Changes to an antibody Fv against azurin

The target was bacterial azurin: MNIIILFLSAFLSFSTATNPGTNVATEITVEANDRMQFDTKEISVKAGEKITLTLKHVGKLPKQAMGHNWVLLKEGVVVKDFAMEAMKAKDNDYLPKDSKDVIVATELLGGGETDTITFEAPAKGTYTFICTFPGHYGIMQGTFVVS

The starting Fv, with VH and VL each numbered sequentially: VH: QVQLVQSGAEVKKPGASVKVSCKASGYYFNAYRISWVRQAPGQGLEWMGVIRFPGDTEYAQKLQGRVTMTTDTSTSTAYMELRSLRSDDTAVYYCARTSNKTATVWGQGTTVTVSS VL: DIQMTQSPSSLSASVGDRVTITCRASEDIEDKLSWYQQKPGKAPKLLIYAASKLATGVPSRFSGSGSGTDFTLTISSLQPEDFATYYCQQNKRGYTFGQGTKLEIK

Modelled complex:
């Protein structure tokens, strides 16, 4: 009565689905629009995760009028002070050259554009992300929580 | 002002390796990718790969296994190393800053000659 | 890899001519296509991105069109400084160039 068991176990071992090159621990999509908004104000990840984050500019306005980036700041950065420096960096797409306050950033995007970044989650803590295009940071900011 | 300045010309024997540098200035280095493109004498442009920082790289399939692209953030410099050189690797090698997946600013080129 | 085929491989034209160069992708690349100009001994220069968008500082006589698999670069009235080699490049998957089109003065 046990003849079938050996036959079944030989074929069902495939799975698998596990491809080392396709295992990204966390994939996140953030949308930014022509109303100066990110679609989220909080992102939660685990320490040590590999993060793949895609920013999509879902608006129509050009980069020069309604540019958006996603910029993750180090813990403890005074957001207003950073944003004021960033707006002076027009020739660098509003990201200060040689800044020590940035963990990672996307490119500055215009409507219909996307950028994908891959990075390791920083140490446990609460971080701020913003858009640095002039005038955007007050509305376009949120928290990046690493637990 | 965005600038990319590449290392000087190289002459190599078959089987050796070459490492070309590309020093970037005028922008936040880690916010943009650097592409590497080569051009053999009298031939068209060939994309080799792209890098932003460690862990964010993509190579052309035909060069996979022979090419390594790296960066040094502290000096804002990208590097391209091509190993096991052959005579058909003789080319001008360009680095370019990539914005929205297009190469907007180019280095001056580095001539690499592979001859026995 | 996505393959890009340009046509013609070379052409001769006179100042003032309208010039059209085509590029065909081996599969649908949406609008993920750029055009570059290269003069002898110089690095390439971006002309068109996203199939039809003019790069900063590029004269309006350059235009791009197409989507999917078939794309066109047009120079509406050829100028002396336009004699160069032109390349298309896709950026949907990888970054493959076409083989180039050499534009010579007649």
């Amino acid at each position: 009565m046990n003849i079938i068991i050996l036959f079944l176990s030989a074929f069902l071992s495939f799975s698998t689905a596990t491809n080392p090159g396709t295992n990204v621990a966390t994939e996140i999509t953030v949308e930014a629009n022509d109303r100066m908004q990110f679609d989220t104000k909080e992102i939660s990840v685990k320490a040590g995760e590999k993060i793949t984050l895609t920013l999509k500019h879902v608006g129509k306005l050009p980069k020069q009028a309604m540019g958006h980036n996603w910029v993750l700041l180090k813990e403890g950065v005074v957001v207003k002070d950073f944003a004021m420096e960033a707006m002076k960096a027009k020739d660098n797409d509003y990201l200060p050259k040689d800044s020590k306050d940035v963990i990672v950033a996307t490119e500055l995007l215009g409507g219909g554009e996307t950028d994908t970044i891959t990075f390791e989650a920083p140490a446990k803590g609460t971080y701020t992300f913003i858009c640095t295009f002039p005038g955007h940071y007050g509305i376009m900011q949120g928290t990046f929580v690493v637990s | 002002q965005v600038q990319l300045v590449q290392s000087g010309a190289e002459v190599k024997k078959p089987g050796a390796s070459v490492k070309v540098s590309c020093k970037a200035s005028g922008y936040y280095f880690n916010a943009y990718r650097i592409s590497w493109v080569r051009q053999a004498p009298g031939q068209g442009l060939e994309w080799m790969g792209v890098i932003r920082f460690p862990g964010d790289t993509e190579y052309a399939q035909k060069l996979q296994g022979r090419v390594t692209m790296t960066t040094d953030t502290s000096t804002s410099t990208a590097y391209m190393e091509l190993r096991s050189l052959r005579s058909d690797d003789t080319a001008v090698y360009y680095c370019a800053r990539t914005s929205n997946k297009t190469a907007t600013v180019w280095g001056q080129g580095t001539t690499v000659t592979v001859s026995s | 890899d996505i393959q890009m085929t340009q046509s013609p491989s070379s052409l001769s034209a006179s100042v003032g001519d309208r010039v059209t160069i085509t590029c065909r992708a081996s599969e649908d690349i949406e609008d993920k296509l750029s055009w570059y100009q290269q003069k002898p001994g110089k690095a390439p220069k971006l002309l068109i991105y996203a199939a039809s968008k003019l790069a900063t500082g590029v004269p309006s006589r350059f235009s791009g069109s197409g989507s999917g698999t078939d794309f066109t670069l047009t120079i509406s009235s050829l100028q002396p400084e336009d004699f160069a080699t032109y390349y298309c490049q896709q950026n949907k998957r990888g970054y493959t160039f076409g083989q180039g089109t050499k534009l010579e003065i007649k």

All structures and outcomes described here were computed from predicted complexes, and none was measured.

Trial 1. The changes were VH Y27F, Y32K and R33Q, all in CDR-H1. VH Y27 had grazed azurin N92 and K97, and VH Y32 had hydrogen-bonded to azurin D93 while resting against E107. VH R33 had formed a salt bridge with azurin D115 and a hydrogen bond to the T116 backbone. Following these changes, the Fv was predicted to bind more weakly than the starting design, which remained the running best. No reliable binding mode emerged. Glutamine cannot supply the charge for a salt bridge, and lysine lacks tyrosine's ring, so either loss could have mattered.

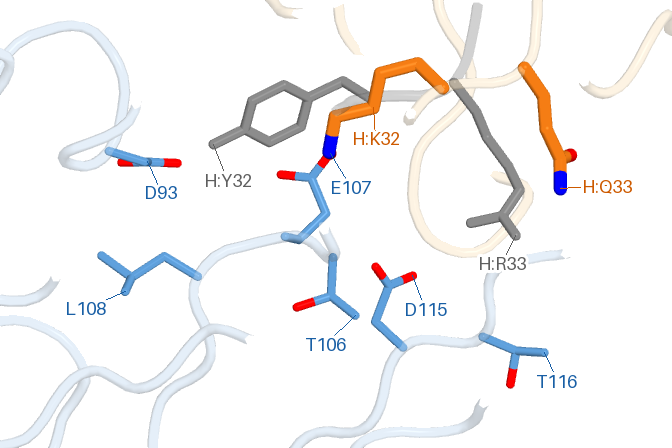
VH Y32K and R33Q near azurin D93, E107, D115 and T116, with old side chains in gray, new ones in orange and target residues in blue. These views use one predicted model apiece and draw its polar contacts as dashes; the text follows the consensus of the predictions, so the two can differ.

Trial 2. VH R33Y replaced the arginine that held azurin D115 and T116, and VH S99H replaced a CDR-H3 serine that had hydrogen-bonded to azurin E107. The Fv bearing both was expected to stick less well than the running best, and neither was kept. The complex could not be modelled with confidence. Tyrosine offers no positive charge to an aspartate, and histidine may have been too bulky for the serine's place, but the two effects were not separated.

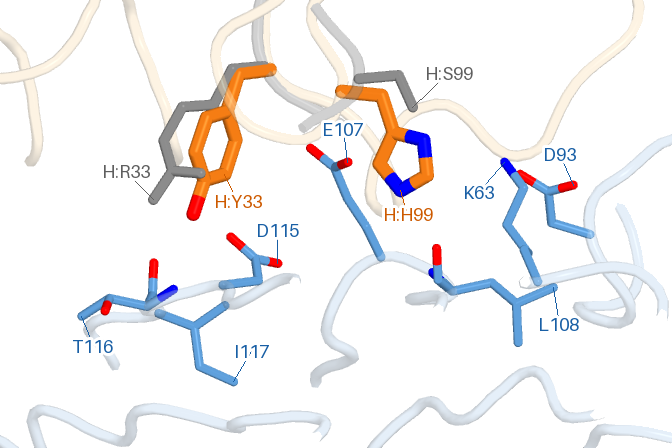
VH R33Y and S99H laid onto the earlier design's pose, near azurin D93, E107, D115 and T116.

Trial 3. The changes were VH Y28L in CDR-H1 and VH T98V in CDR-H3. The tyrosine had lain against azurin L95 and V102, and the threonine had only brushed azurin E107. The pair enhanced predicted affinity, and this design became the running best. VH L28 kept both hydrophobic contacts and added azurin S99, while VH V98 stayed marginal to E107. VH N100 lost its packing against azurin E113. Leucine plausibly fitted the small aliphatic patch better than a ring did, although the valine could also have contributed.

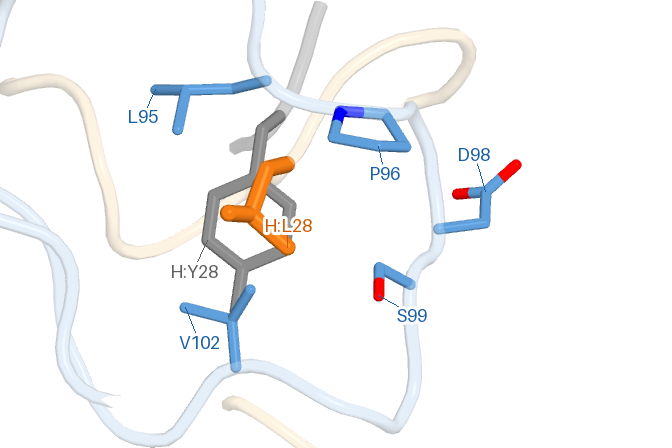
VH Y28L beside azurin L95, P96, S99 and V102.

Trial 4. VH N100Y was made alone, at a CDR-H3 position whose backbone had hydrogen-bonded to azurin E107. Following this change, modelled binding was weaker, so the asparagine stayed. VH Y100 preserved the backbone bond and added packing against azurin E113. The contacts therefore did not explain the decline, and they showed that an extra contact need not improve a design.

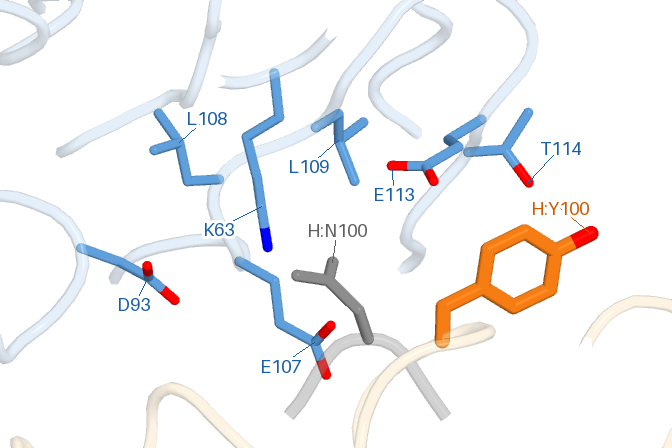
VH N100Y near azurin E107, L109 and E113.

Trial 5. VH L28N was combined with VH S99D. The leucine had nestled against azurin L95, S99 and V102, while the VH serine now only skirted azurin D93 and E107. The Fv bearing these changes was predicted to stick far worse than the running best and was dropped. It had no dependable placement on the target. A polar amide probably suited the hydrophobic patch poorly, and an aspartate beside two target carboxylates would be expected to repel them.

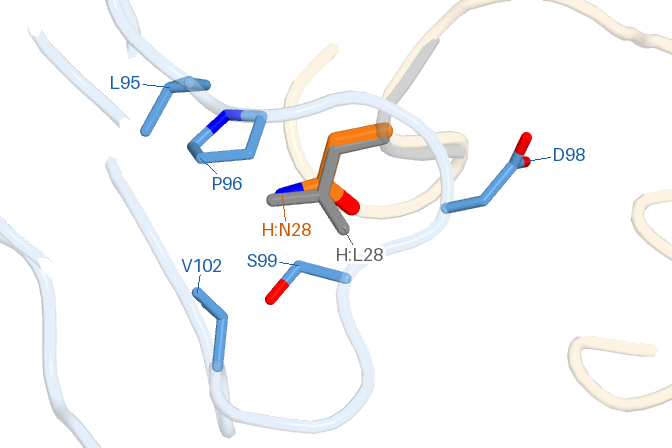
VH L28N laid onto the earlier design's pose, near azurin L95, S99 and V102.

Trial 6. The changes were VH L28F, R33A and N100F. The old residues had supplied, respectively, packing on the azurin L95 and V102 patch, the bonds to azurin D115 and T116, and a backbone bond to azurin E107. The substitutions greatly reduced predicted affinity and were discarded. No convincing complex was obtained. Alanine removed the arginine's charge and reach, a likely cause, though either new ring might also have fitted badly.

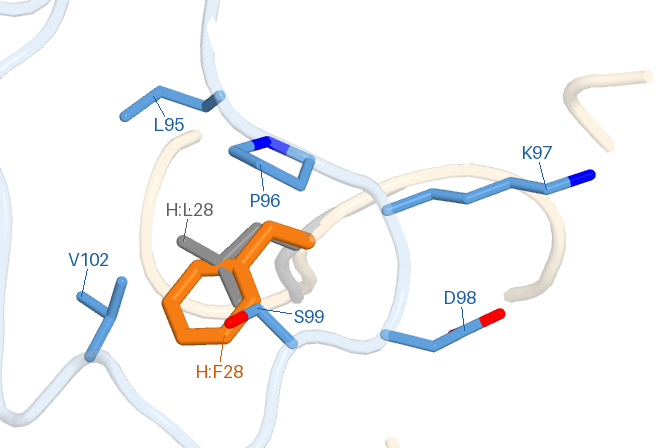
VH L28F laid onto the earlier design's pose, near azurin L95, P96, S99 and V102.

Trial 7. VH N100L was made alone, replacing the asparagine whose backbone bonded to azurin E107. Following this change, the Fv was predicted to bind more strongly, and it became the running best. VH L100 retained the backbone bond and also packed against E107, and neighbouring VH S99 regained its hydrogen bond to that glutamate. Leucine is close to asparagine in size but nonpolar, so it may have covered the glutamate's methylene groups while leaving the carboxylate available. Set beside trial 4, this suggested that a medium aliphatic side chain suited the position better than a large ring.

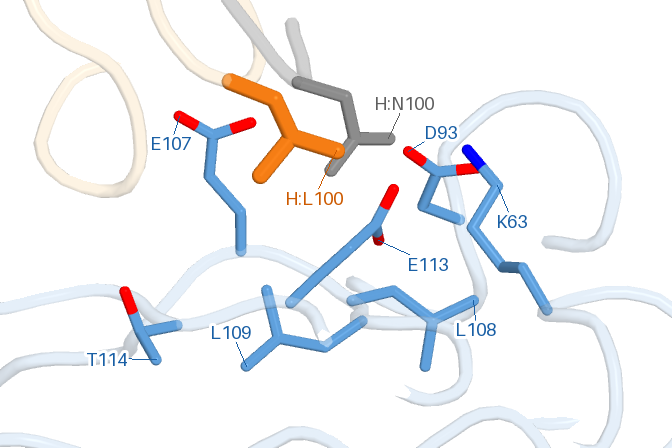
VH N100L near azurin E107, L109 and E113.

Trial 8. VH P54A in CDR-H2 was paired with VH T102D in CDR-H3. Neither old residue had been in consistent contact with azurin. The Fv bearing the pair was computed to stick far worse than the running best, which was retained. The new residues made no lasting contacts either, but the Fv shifted on the target and VH L100 picked up packing against azurin E113. Direct contacts did not account for the loss. Removing the proline may have loosened CDR-H2, or the added charge may have disturbed CDR-H3.

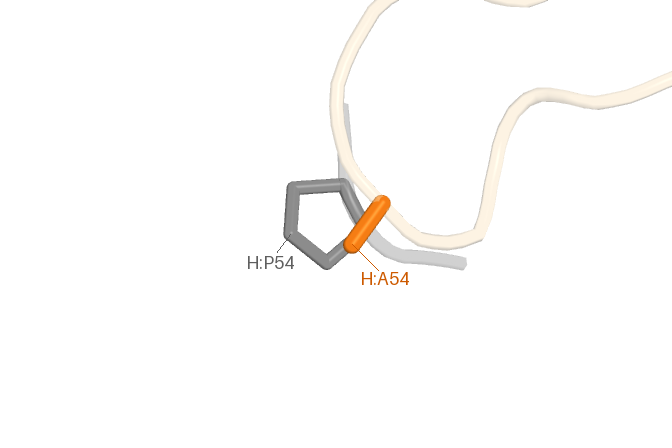
VH P54A, with no azurin residue close enough to be drawn.

Trial 9. The changes were VH Y27T, L28I and F53T. VH Y27 had lightly touched azurin N92, K97 and D98, VH L28 had sat against azurin L95 and V102, and VH F53 in CDR-H2 had by now settled on azurin V104. The substitutions sharply reduced modelled affinity and were not carried forward. VH T27 still grazed azurin N92 and D98, VH I28 packed against azurin L95, S99 and V102, and VH T53 hydrogen-bonded to the azurin T118 backbone. However, VH R52 lost its hydrogen bond to the azurin A105 backbone, and VH D56 lost its packing on T118. Rearranged CDR-H2 contacts or the missing ring at VH 27 could have been responsible, but no change was isolated.

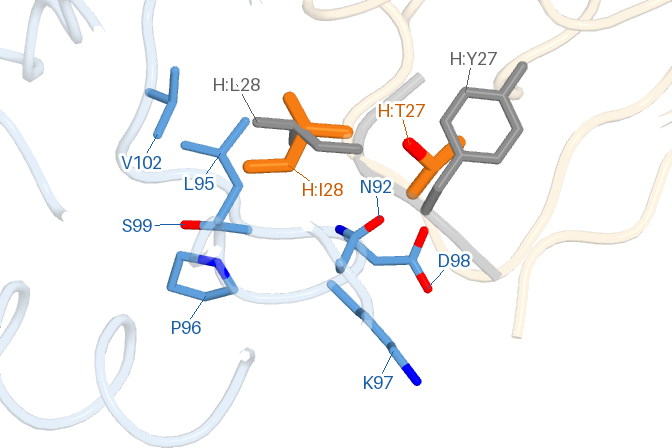
VH L28I and Y27T near azurin N92, L95, K97, D98 and V102.

Trial 10. VH L28K, R33Q and F53M were made together. The leucine had covered azurin L95 and V102, the arginine had bonded to azurin D115 and T116, and the phenylalanine had leaned on azurin V104. Following these changes, predicted binding was much weaker, and the running best stood. The modelling did not settle on a trustworthy pose. The variant brought a charge to a hydrophobic patch and took one away from a salt bridge, and both were plausible liabilities.

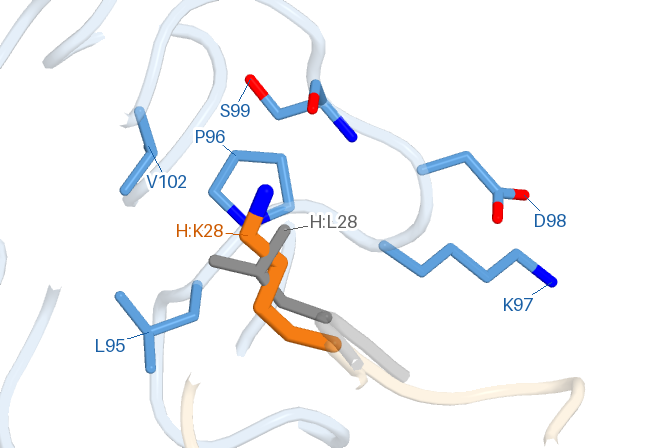
VH L28K laid onto the earlier design's pose, near azurin L95, K97, S99 and V102.

Trial 11. The changes were VH R33W, S99D and L100F. The arginine had engaged azurin D115 and T116, while the serine and leucine had both held azurin E107. The Fv bearing all three was expected to stick far worse than the running best and was set aside. Its position on azurin was uncertain. Losing a positive charge and adding a negative one probably worked against this acidic surface, and two large rings may have added crowding.

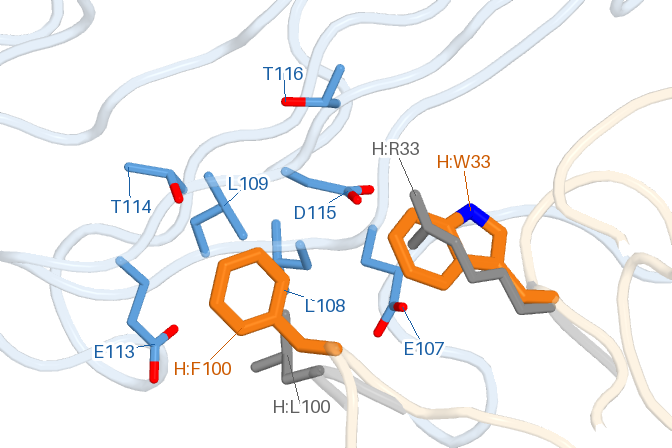
VH L100F and R33W laid onto the earlier design's pose, near azurin E107, E113, D115 and T116.

Trial 12. VH Y27R was combined with VH L100A. The tyrosine had made only glancing contact with azurin N92, K97 and D98, whereas the leucine had packed on azurin E107 and bonded to it through the backbone. The substitutions strongly reduced predicted affinity, and neither was adopted. No credible binding mode was found. Alanine was probably too short to replace the leucine's packing. The tyrosine may also have supported the shape of CDR-H1, a role its sparse target contacts would not reveal.

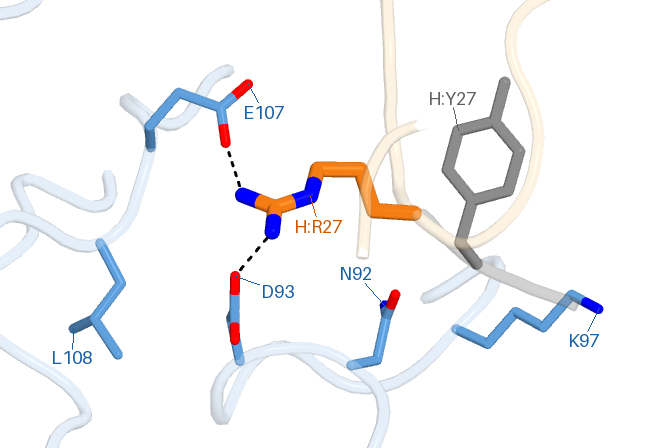
VH Y27R near azurin N92, D93 and K97.

Trial 13. VH L28R replaced the leucine lying on azurin L95 and V102, and VH S99D replaced the serine bonded to azurin E107. Following these changes, the Fv was computed to bind far more weakly, leaving the running best as it was. Its placement was unreliable. As in trial 5, the variant combined a polar residue at the hydrophobic patch with an acid facing an acid, so the two likely penalties could not be told apart.

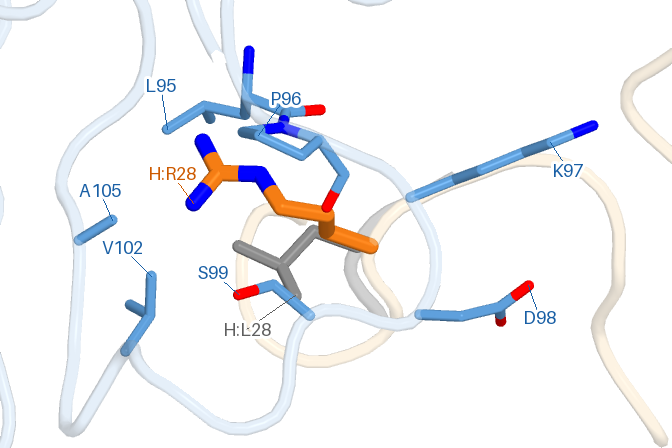
VH L28R laid onto the earlier design's pose, near azurin L95, D98, S99 and V102.

Trial 14. The changes were VH A31V in CDR-H1 and VH G55D and D56E in CDR-H2. The alanine had just reached azurin L95, A105 and E107, and the glycine had brushed azurin K50. The aspartate had packed on azurin T118 and hydrogen-bonded to its backbone. The Fv bearing these changes was predicted to stick better than the running best and replaced it. VH V31 packed against azurin L95 and E107, VH D55 formed a salt bridge with azurin K50, and VH E56 only skimmed azurin T116. VH R33 gained a salt bridge to azurin E107. VH R52 gained a bond to the azurin T116 backbone but lost its contacts with A105 and I117, and VH L28 came off azurin L95. Valine filling a gap and the new charge pairs may have outweighed the losses, though the credit belonged to the set.

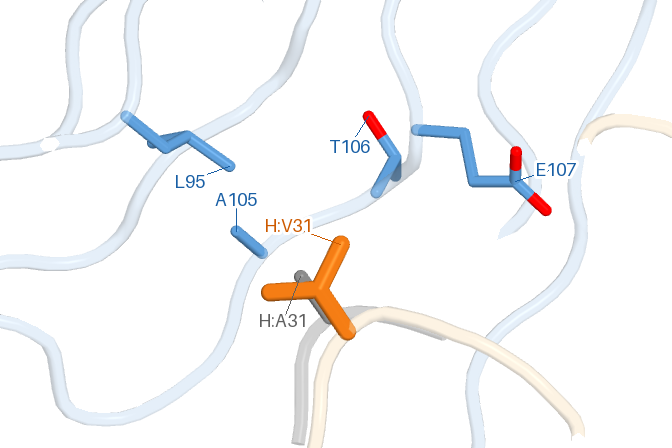
VH A31V beside azurin L95, A105 and E107.

Trial 15. VH F53P was paired with VH T102D. In the running best, neither old residue touched azurin consistently. The substitutions enhanced predicted affinity and were carried forward. Neither new residue made a persistent contact. VH L100 gained packing on azurin E113, while the VH D55 salt bridge to azurin K50 and the VH S99 bond to azurin E107 disappeared. These contacts did not explain the gain, although a proline next to VH P54 may have stiffened CDR-H2 in a useful shape. VH T102D had also been present in trial 8, so it was tolerated at least in this setting.

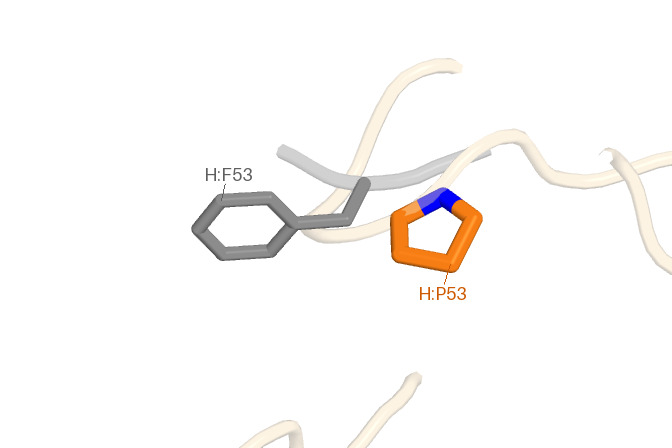
VH F53P, with no azurin residue near enough to be drawn.

The design from trial 15 was the best overall, with a confidently modelled interface and far better predicted binding than the start. It carried VH Y28L, A31V, F53P, G55D, D56E, T98V, N100L and T102D, with VL unchanged.

Its sequence was: VH: QVQLVQSGAEVKKPGASVKVSCKASGYLFNVYRISWVRQAPGQGLEWMGVIRPPDETEYAQKLQGRVTMTTDTSTSTAYMELRSLRSDDTAVYYCARVSLKDATVWGQGTTVTVSS VL: DIQMTQSPSSLSASVGDRVTITCRASEDIEDKLSWYQQKPGKAPKLLIYAASKLATGVPSRFSGSGSGTDFTLTISSLQPEDFATYYCQQNKRGYTFGQGTKLEIK

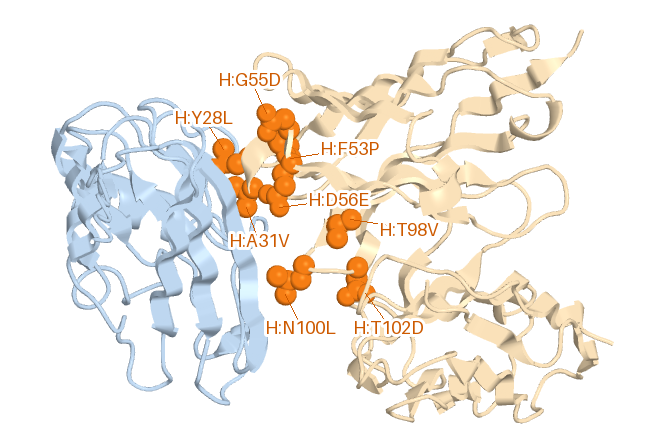
The whole final complex, with azurin in pale blue, the Fv in pale orange and side chains that differ from the start as orange spheres.

The predictions favored a VH-led interface that combined positive charge with compact hydrophobic packing. VH R33 and R52 both formed salt bridges with azurin D115, and R52 also bonded to the T116 backbone. VH Y32 hydrogen-bonded to azurin D93 and packed on E107, while the VH G26 backbone bonded to azurin N92. Aliphatic side chains were favored at three sites: VH L28 against azurin P96, K97, S99 and V102, VH V31 against azurin L95 and E107, and VH L100 against azurin E107, L109 and E113. Only the leucine at VH 100, whose backbone also bonded to E107, was shown to help on its own.

The predictions argued against tyrosine at VH 100 and, less directly, against replacing VH R33, Y27 or P54, putting polar or charged residues at VH 28, or placing aspartate at VH 99 beside azurin D93 and E107. Those less direct warnings came from combined changes, so the share of each remained uncertain.